Designing a minibinder for the siderophore-iron reductase FhuF

The target is FhuF from Chromohalobacter, an enzyme of the kind that reduces siderophore-bound iron. Its site combines helices, strands and loops, with many tyrosines and positively charged side chains. Every structure and binding change here comes from computer prediction, not from experiment.

Target sequence: MSVLLDRFYAGPLKGMERKLLTWDQAPATTWAARDVFSEPGMTQILKRYGAEHQHGDSRAVISLWSKYFLALTTYLGAAHNLLAERQLPLELSRLGVVLGEDMLIEALVVEDTGTPLIATQAEARFLPLIRDTWGPAIACMAEHTGIAPRALWGNLGHYYDYLISQLYSLPGAQARADTGGRLMTQRELADGKRNPLFRPIRYHESSEGDIERTRRVCCIRYLLPGLGYCGNCPLACREKAATQSPRRVVNG

Starting binder, 67 residues: MTKEEIVEFNKELVKKNPKLVAEIIEKALKKSKDGKLSMENLFDVLIFDDSGIPLLLLSDYVDEHNK

Predicted complex (target, then binder):
Amino acid sequence: MSVLLDRFYAGPLKGMERKLLTWDQAPATTWAARDVFSEPGMTQILKRYGAEHQHGDSRAVISLWSKYFLALTTYLGAAHNLLAERQLPLELSRLGVVLGEDMLIEALVVEDTGTPLIATQAEARFLPLIRDTWGPAIACMAEHTGIAPRALWGNLGHYYDYLISQLYSLPGAQARADTGGRLMTQRELADGKRNPLFRPIRYHESSEGDIERTRRVCCIRYLLPGLGYCGNCPLACREKAATQSPRRVVNG
Amino acid sequence: MTKEEIVEFNKELVKKNPKLVAEIIEKALKKSKDGKLSMENLFDVLIFDDSGIPLLLLSDYVDEHNK
Repeated sequence: MSVLLDRFYAGPLKGMERKLLTWDQAPATTWAARDVFSEPGMTQILKRYGAEHQHGDSRAVISLWSKYFLALTTYLGAAHNLLAERQLPLELSRLGVVLGEDMLIEALVVEDTGTPLIATQAEARFLPLIRDTWGPAIACMAEHTGIAPRALWGNLGHYYDYLISQLYSLPGAQARADTGGRLMTQRELADGKRNPLFRPIRYHESSEGDIERTRRVCCIRYLLPGLGYCGNCPLACREKAATQSPRRVVNG
Repeated sequence: MTKEEIVEFNKELVKKNPKLVAEIIEKALKKSKDGKLSMENLFDVLIFDDSGIPLLLLSDYVDEHNK
């Protein structure tokens, strides 16, 4: 299909293509995504995955759980978008997810290899993913647990920014990385609605001159026993700045 | 940041965090069924740990370990 996509899955994300299955390959532990992102599905996830975290704050449990879904849909869905110019059929009505014993997502299950993208511009090409995959899933998780939707969009934006940053190092992919990077600079999507992936990450200079990468919105995993802040935590950054001379840098 | 600055940031990130990278690799090896390091296990560890290390920068460790 795409030389760039094949190289991406042979190098930086070696083996990740094996986490994309078709329904004829789906193991018995596959759930329809629509069933996962429902009140009964969320209840089951919080019960079983929450047990792994001493039944801590359900907002933090779902935030941590969501990272697997949001990372996989980024590294498979957005990567296909940018590198193969294809929309995988990831809308929740057609998507399956393989769940392990702890309810973590192990793979995505799709009906087919999707369709060629019609839209080429950043603000339009991701509308199906935002409207039909990420938005509905995030809304469901937020309504069920009370977590702020911005925290979950922040989780997605974190992995999306990682994808783009990694594409800059893939030979021949710089134009595709530029296209993907423009999404994070757009305040609005092509339909005029607010872009929930606008500026998810801040790159800034520390007082020691090092460049630091910080999420703009905390993932709140620190509320779970024994986990502490994530590696790009804005709260950790603010605490560090409170003991030193802060330096303000605005990154696009 | 420019494209060049992003690439350099990622290269320096691994150099500046050797203990963290070693911990991530060790956790991924504990998940291994055949003693080999896999990107699939690194992915699972990195998502859970969410330590700020991009998965891209660890593929060379997979090749080196499995020699």

Each mutant is made from, and compared with, the template, meaning the best design so far. Mutated residues always belong to the binder, and the residues they contact belong to the target.

Q: Ile6 in the first helix rests against Ser165, and Leu56 in the fourth against Pro12 and Gln166. What follows from Ile6 to Val and Leu56 to Ile?

A: Predicted binding is essentially unchanged, so the template stays. Both replacements keep the same partners, as is plausible for swaps among similar hydrophobic side chains.

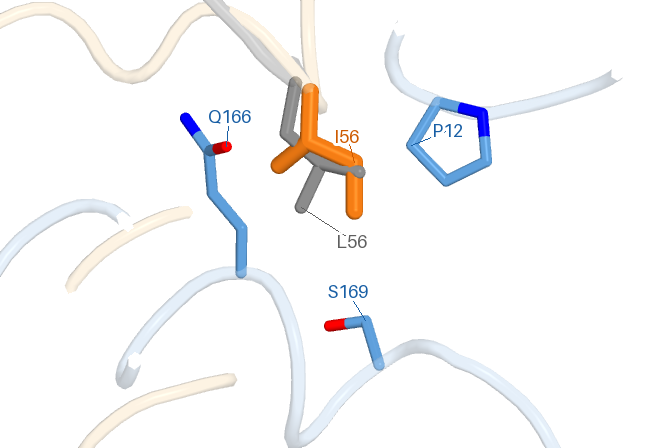
Leu56 to Ile near target Pro12, Gln166 and Ser169, with the old side chain gray, the new one orange and target residues blue. Here and below, any dashes link polar atoms that lie close in one sampled model; some don't hold up in repeat predictions, and the text doesn't count them.

Q: In the third helix, Phe43 packs against Met16, Ala71, Leu72 and Tyr75, while Asp44 forms a salt bridge with Lys19. In the fourth, Asp63 pairs with Lys14. How do Phe43 to Tyr, Asp44 to Ala and Asp63 to Asn fare?

A: The modelled interaction gets weaker. Both salt bridges vanish, and Tyr43 loses Ala71 and Tyr75 while picking up Lys19. The lost charges, a hydroxyl in a hydrophobic patch, or both could be responsible.

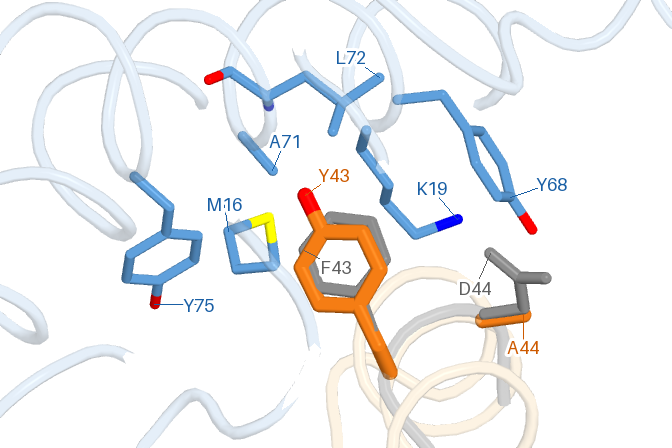
Phe43 to Tyr and Asp44 to Ala, with target Met16, Lys19, Tyr68, Ala71, Leu72 and Tyr75.

Q: Glu40 in the third helix pairs with Arg18 and touches Gly15 and Lys19. Loop residue Asp50 pairs with Lys67 and hydrogen-bonds to His158. What about Glu40 to Asp and Asp50 to Phe?

A: This mutant is expected to be a weaker binder. The shorter Asp40 keeps only Arg18. Phe50 packs widely, including against His158, Tyr159 and Arg215, but that probably cannot replace the lost polar bonds.

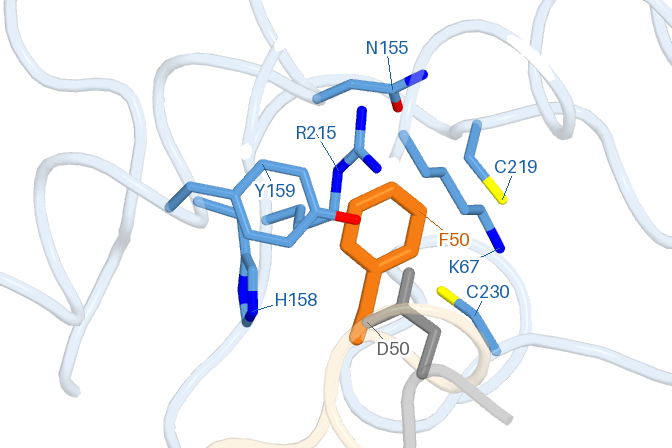
Asp50 to Phe among target Lys67, His158, Tyr159, Arg215 and Cys230.

Q: Val7 in the first helix lies against Tyr168, and loop residue Ser51 grazes Gly231. What do Val7 to Asn and Ser51 to Leu do?

A: Predicted binding is sharply reduced. Asn7 leaves Tyr168, and Leu51 finds little to touch. A polar amide may suit the aromatic surface poorly, though these small contact changes hardly explain so large a drop.

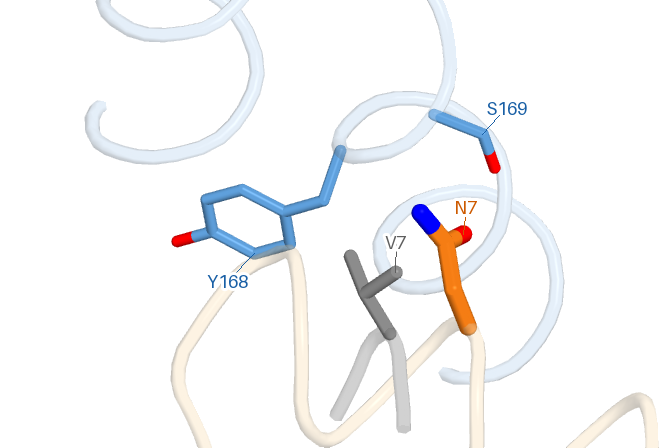
Val7 to Asn beside target Tyr168 and Ser169.

Q: In the third helix, Asn41 has no lasting target contact, while Phe48 packs against His53, Leu64 and Leu227. What comes of Asn41 to Asp and Phe48 to Gly?

A: Predicted binding is improved, and this becomes the template. Asp41 also stays clear of the target, and Gly48 keeps only a backbone hydrogen bond to Tyr68. Removing the ring may let the binder settle better, or the added negative charge may suit this basic site.

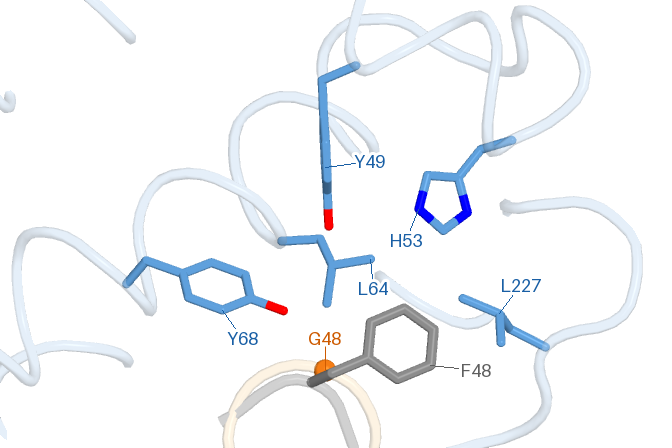
Phe48 to Gly, with target His53, Leu64, Tyr68 and Leu227.

Q: Lys3 in the first helix touches Tyr168 and pairs with Asp178. Loop residue Pro54 rests on Tyr162, and Ser59 in the fourth helix hydrogen-bonds to the Gly11 backbone. What is the effect of Lys3 to Met, Pro54 to Ala and Ser59 to Leu?

A: The modelled interaction gets much weaker. All the replacements touch the target, but the salt bridge and hydrogen bond are gone. Losing the serine hydroxyl or proline's stiffness may matter, although the causes cannot be separated.

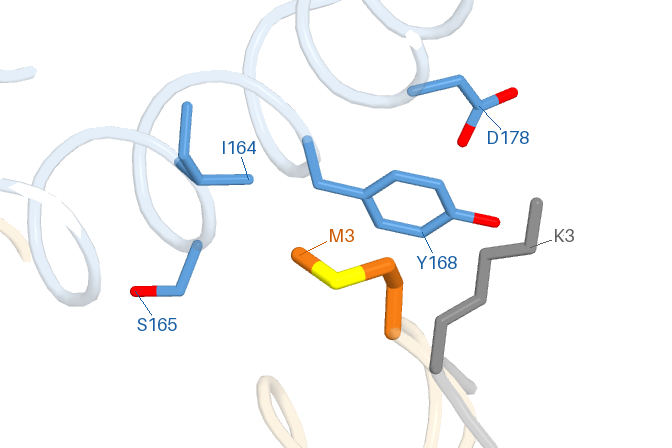
Lys3 to Met near target Ser165, Tyr168 and Asp178.

Q: Met1 at the binder's tip touches Tyr203 and Ile211, and Leu55 in the fourth helix touches Leu13, Met16 and Tyr75. Do Met1 to Phe and Leu55 to Phe make a difference?

A: Predicted binding stays about the same, and so does the template. Phe1 adds His204 and Glu205, while Phe55 gives up Leu13. Both places seem to tolerate another large hydrophobic residue.

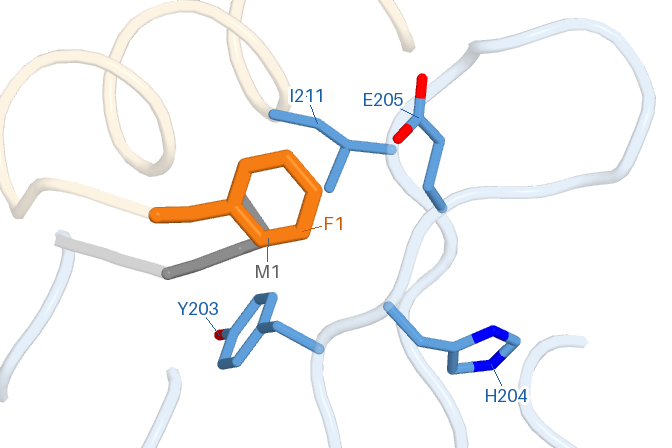
Met1 to Phe alongside target Tyr203, His204, Glu205 and Ile211.

Q: Lys3 still contacts Tyr168 and Asp178, and the backbone of loop residue Gly52 hydrogen-bonds to Tyr162. How do Lys3 to Gly and Gly52 to Asp turn out?

A: The mutant is expected to be a stronger binder and takes over as template. Asp52 forms a salt bridge with Arg213 and a hydrogen bond with Asn232, a likely source of the gain. Gly3 makes almost no contact, but may leave room for the binder's Ile6, which now reaches Ser165 and Tyr168.

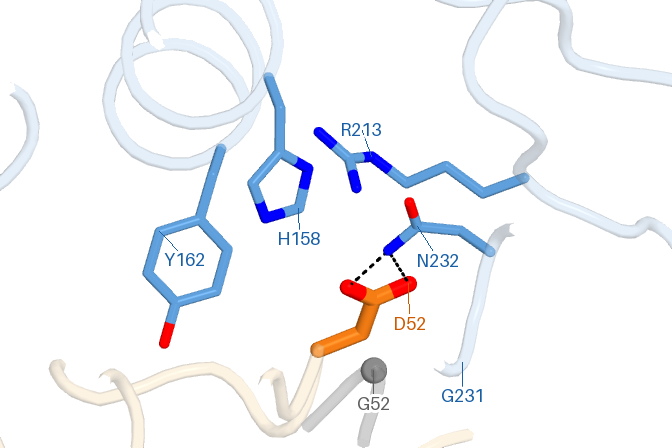
Gly52 to Asp, with target Tyr162, Arg213 and Asn232.

Q: Gly3 now only brushes Tyr168, and Gly48 only brushes Tyr68. What happens with Gly3 to Ala and Gly48 to Glu?

A: Predicted binding is greatly reduced. Ala3 packs against Tyr168 and Gln174, and Glu48 against Tyr68, yet the binder's Phe43, Asp50 and Leu55 all lose contacts. Side chains at one or both positions may hold the binder away from its best fit.

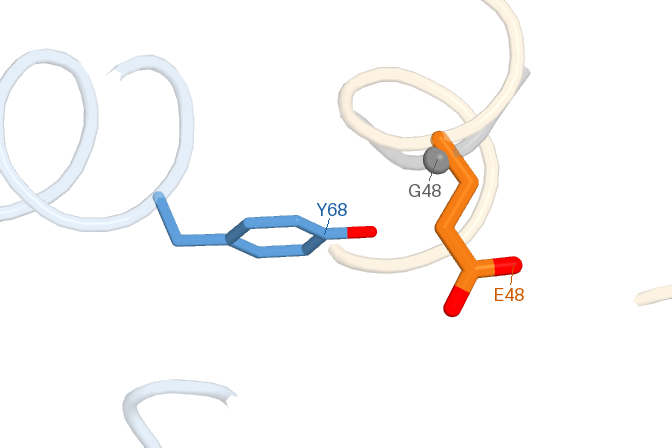
Gly48 to Glu next to target Tyr68.

Q: Ile6 touches Ser165 and Tyr168, and Phe9, in the same helix, lies on Tyr203, Ile211 and Arg213. Leu56 contacts Pro12, Leu13 and Gln166. What results from Ile6 to His, Phe9 to Tyr and Leu56 to Ile?

A: The modelled interaction gets stronger, making this the template. His6 hydrogen-bonds to Ser165 and adds Tyr203, Tyr9 keeps the same neighbours, and Ile56 drops Leu13. Ile56 appeared earlier in a mutant with no gain, which points tentatively to the first-helix mutations.

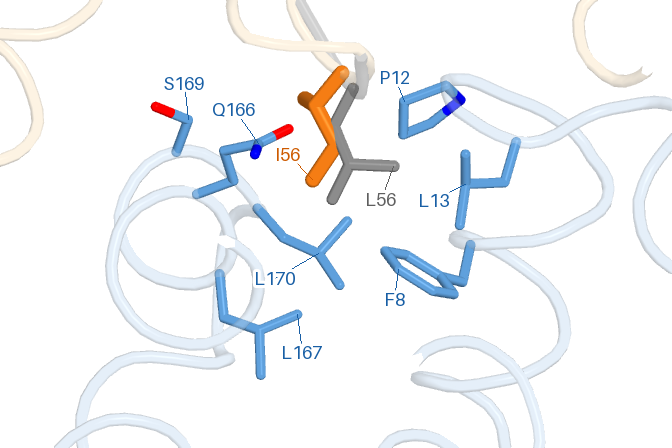
Leu56 to Ile among target Pro12, Leu13, Gln166 and Ser169.

Q: Lys16 in the first helix pairs with Asp210, and Phe43 sits against Met16, Lys19, Ala71, Leu72 and Tyr75. Where do Lys16 to Met and Phe43 to Glu lead?

A: A much weaker binder is expected. The salt bridge disappears, and Glu43 retains only target Met16. A carboxylate is probably a poor substitute for a ring in this largely hydrophobic patch.

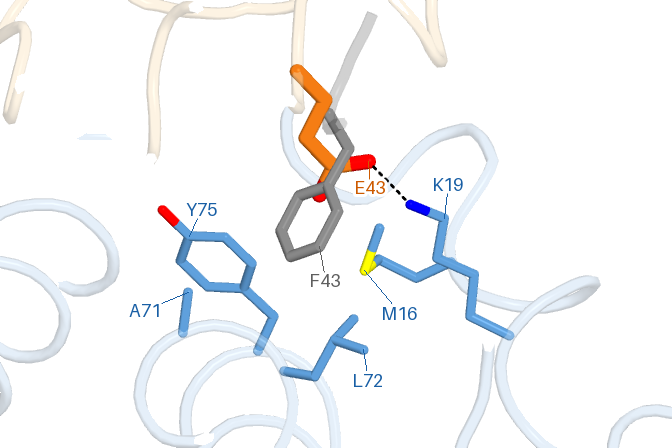
Phe43 to Glu, with target Met16, Lys19, Ala71, Leu72 and Tyr75.

Q: Phe43 occupies that same patch, and Pro54 now touches Gln166. How about Phe43 to Val and Pro54 to Tyr?

A: Predicted binding is heavily reduced. Val43 reaches only Met16 and Tyr75, suggesting that size matters as well as hydrophobicity. Tyr54 scarcely meets Tyr162, and the binder's Asp52 loses its salt bridge, so the loop may also be disturbed.

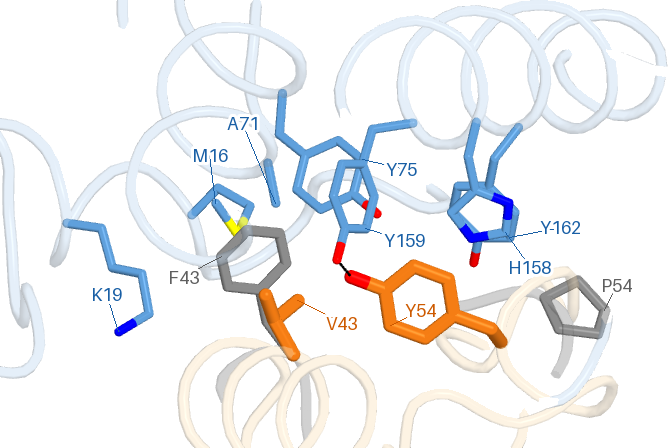
Phe43 to Val and Pro54 to Tyr, with target Met16, Ala71, Tyr75 and Tyr162.

Q: Tyr9 covers Tyr203, Ile211 and Arg213, while Asp49, ending the third helix, grazes Arg221. What do Tyr9 to Phe and Asp49 to Pro bring?

A: The modelled interaction gets weaker. Phe9 keeps the same partners and Pro49 gains a backbone hydrogen bond with Gly231, but the binder's Asp50 loses its salt bridge to Arg221. Proline may reshape the start of the loop, and the missing hydroxyl could also count.

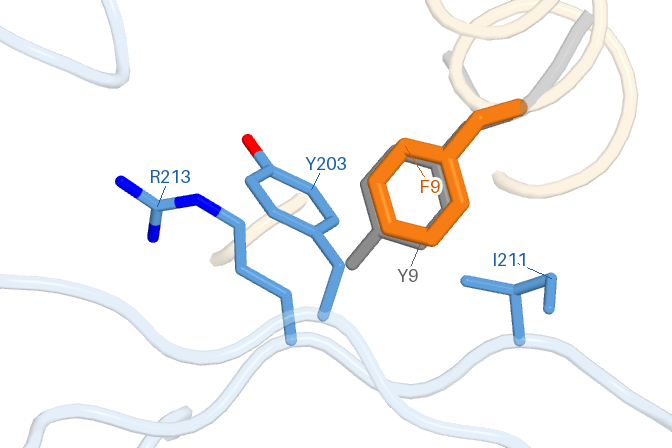
Tyr9 to Phe against target Tyr203, Ile211 and Arg213.

Q: Beside Tyr9 and its strand contacts, Asn10 hydrogen-bonds to Ser165. What if Tyr9 to Phe is combined with Asn10 to Gln?

A: Predicted binding is reduced. Both keep their partners and Gln10 adds Gln166, so the contacts offer little explanation. Two weaker mutants now share Phe9, which hints that the hydroxyl helps.

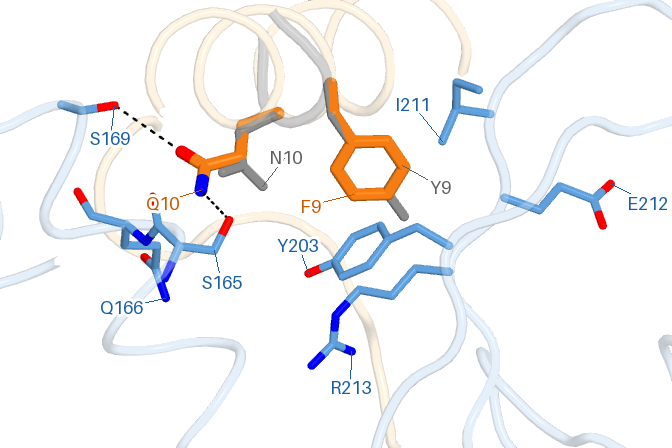
Tyr9 to Phe and Asn10 to Gln, with target Ser165, Gln166, Tyr203, Ile211 and Arg213.

Q: Tyr9 touches Tyr203, Ile211 and Arg213, and Asp52 engages Tyr162, Arg213 and Asn232. What is the verdict on Tyr9 to Trp and Asp52 to His?

A: This is expected to be a weaker binder. Trp9 holds its place and adds a hydrogen bond to the Ile211 backbone. His52 keeps Asn232 but loses the Arg213 salt bridge, the more visible cost.

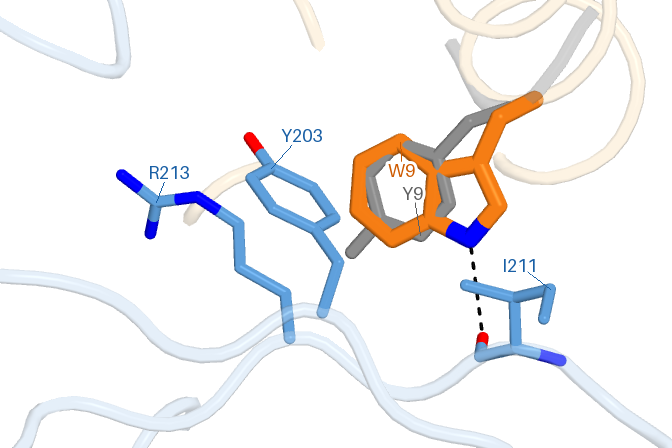
Tyr9 to Trp beside target Tyr203, Ile211 and Arg213.

Q: Glu40 contacts Gly15, Arg18 and Lys19, while Leu57 in the fourth helix just skims Ser169. How do Glu40 to Trp and Leu57 to Asp perform?

A: The modelled interaction gets weaker, and the binder shifts position. Asp57 hydrogen-bonds to Gln166. Trp40 pushes in against Met16, Ala71 and Leu72, apparently competing with the binder's Phe43, which loses Met16 and Leu72.

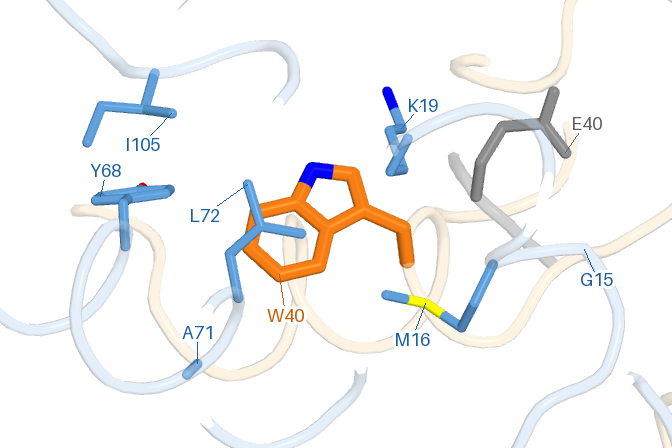
Glu40 to Trp among target Met16, Lys19, Tyr68, Ala71 and Leu72.

Q: Glu40 pairs with Arg18, Asp52 pairs with Arg213, and Ile56 rests on Pro12 and Gln166. What follows from Glu40 to Asp, Asp52 to Thr and Ile56 to Arg?

A: Predicted binding is steeply reduced. Asp40 switches to Lys19, Thr52 touches Arg213 without a charge to pair with it, and Arg56 reaches only Gly11. The binder's Phe43 also loses much of its patch, so the damage is probably shared.

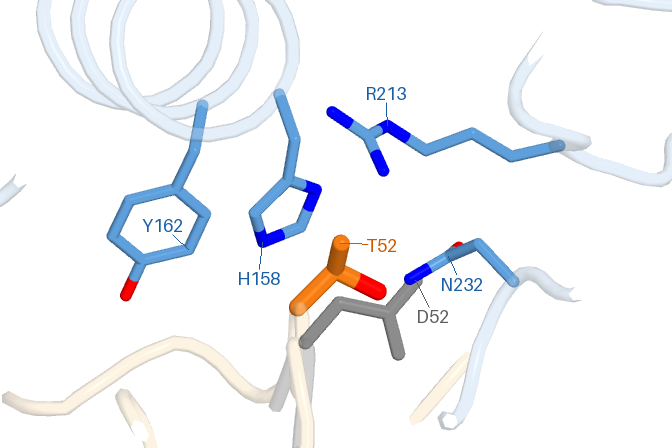
Asp52 to Thr, with target His158, Tyr162, Arg213 and Asn232.

The best design carries Lys3 to Gly, Ile6 to His, Phe9 to Tyr, Asn41 to Asp, Phe48 to Gly, Gly52 to Asp and Leu56 to Ile. It is expected to be a far stronger binder than the starting design, and its interface is modelled with confidence.

Final sequence: MTGEEHVEYNKELVKKNPKLVAEIIEKALKKSKDGKLSMEDLFDVLIGDDSDIPLILLSDYVDEHNK

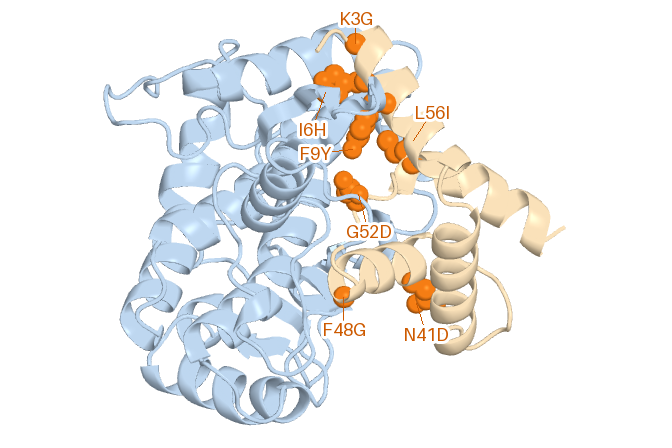
The final complex, with the target pale blue, the binder pale orange and side chains that differ from the start as orange spheres.

Since every mutant combines mutations, preferences at single positions remain inferences. The predictions favor Phe at binder position 43, filling the patch around target Met16, Ala71, Leu72 and Tyr75. They favor acidic residues facing the target's positive charges: Glu40 at Arg18, Asp44 at Lys19, Asp50 at Lys67 and Arg221, and Asp52 at Arg213.

In the binder's first helix, they favor His6 and Asn10 hydrogen-bonding to Ser165, hydrophobic Val7 against Tyr168, Tyr9 over the target's strands and Lys16 opposite Asp210. Further along, they favor Pro54 followed by hydrophobic residues at 55 and 56. They disfavor side chains at binder positions 3 and 48, a bulky ring at 40, and giving up the acidic residues' salt bridges for extra packing.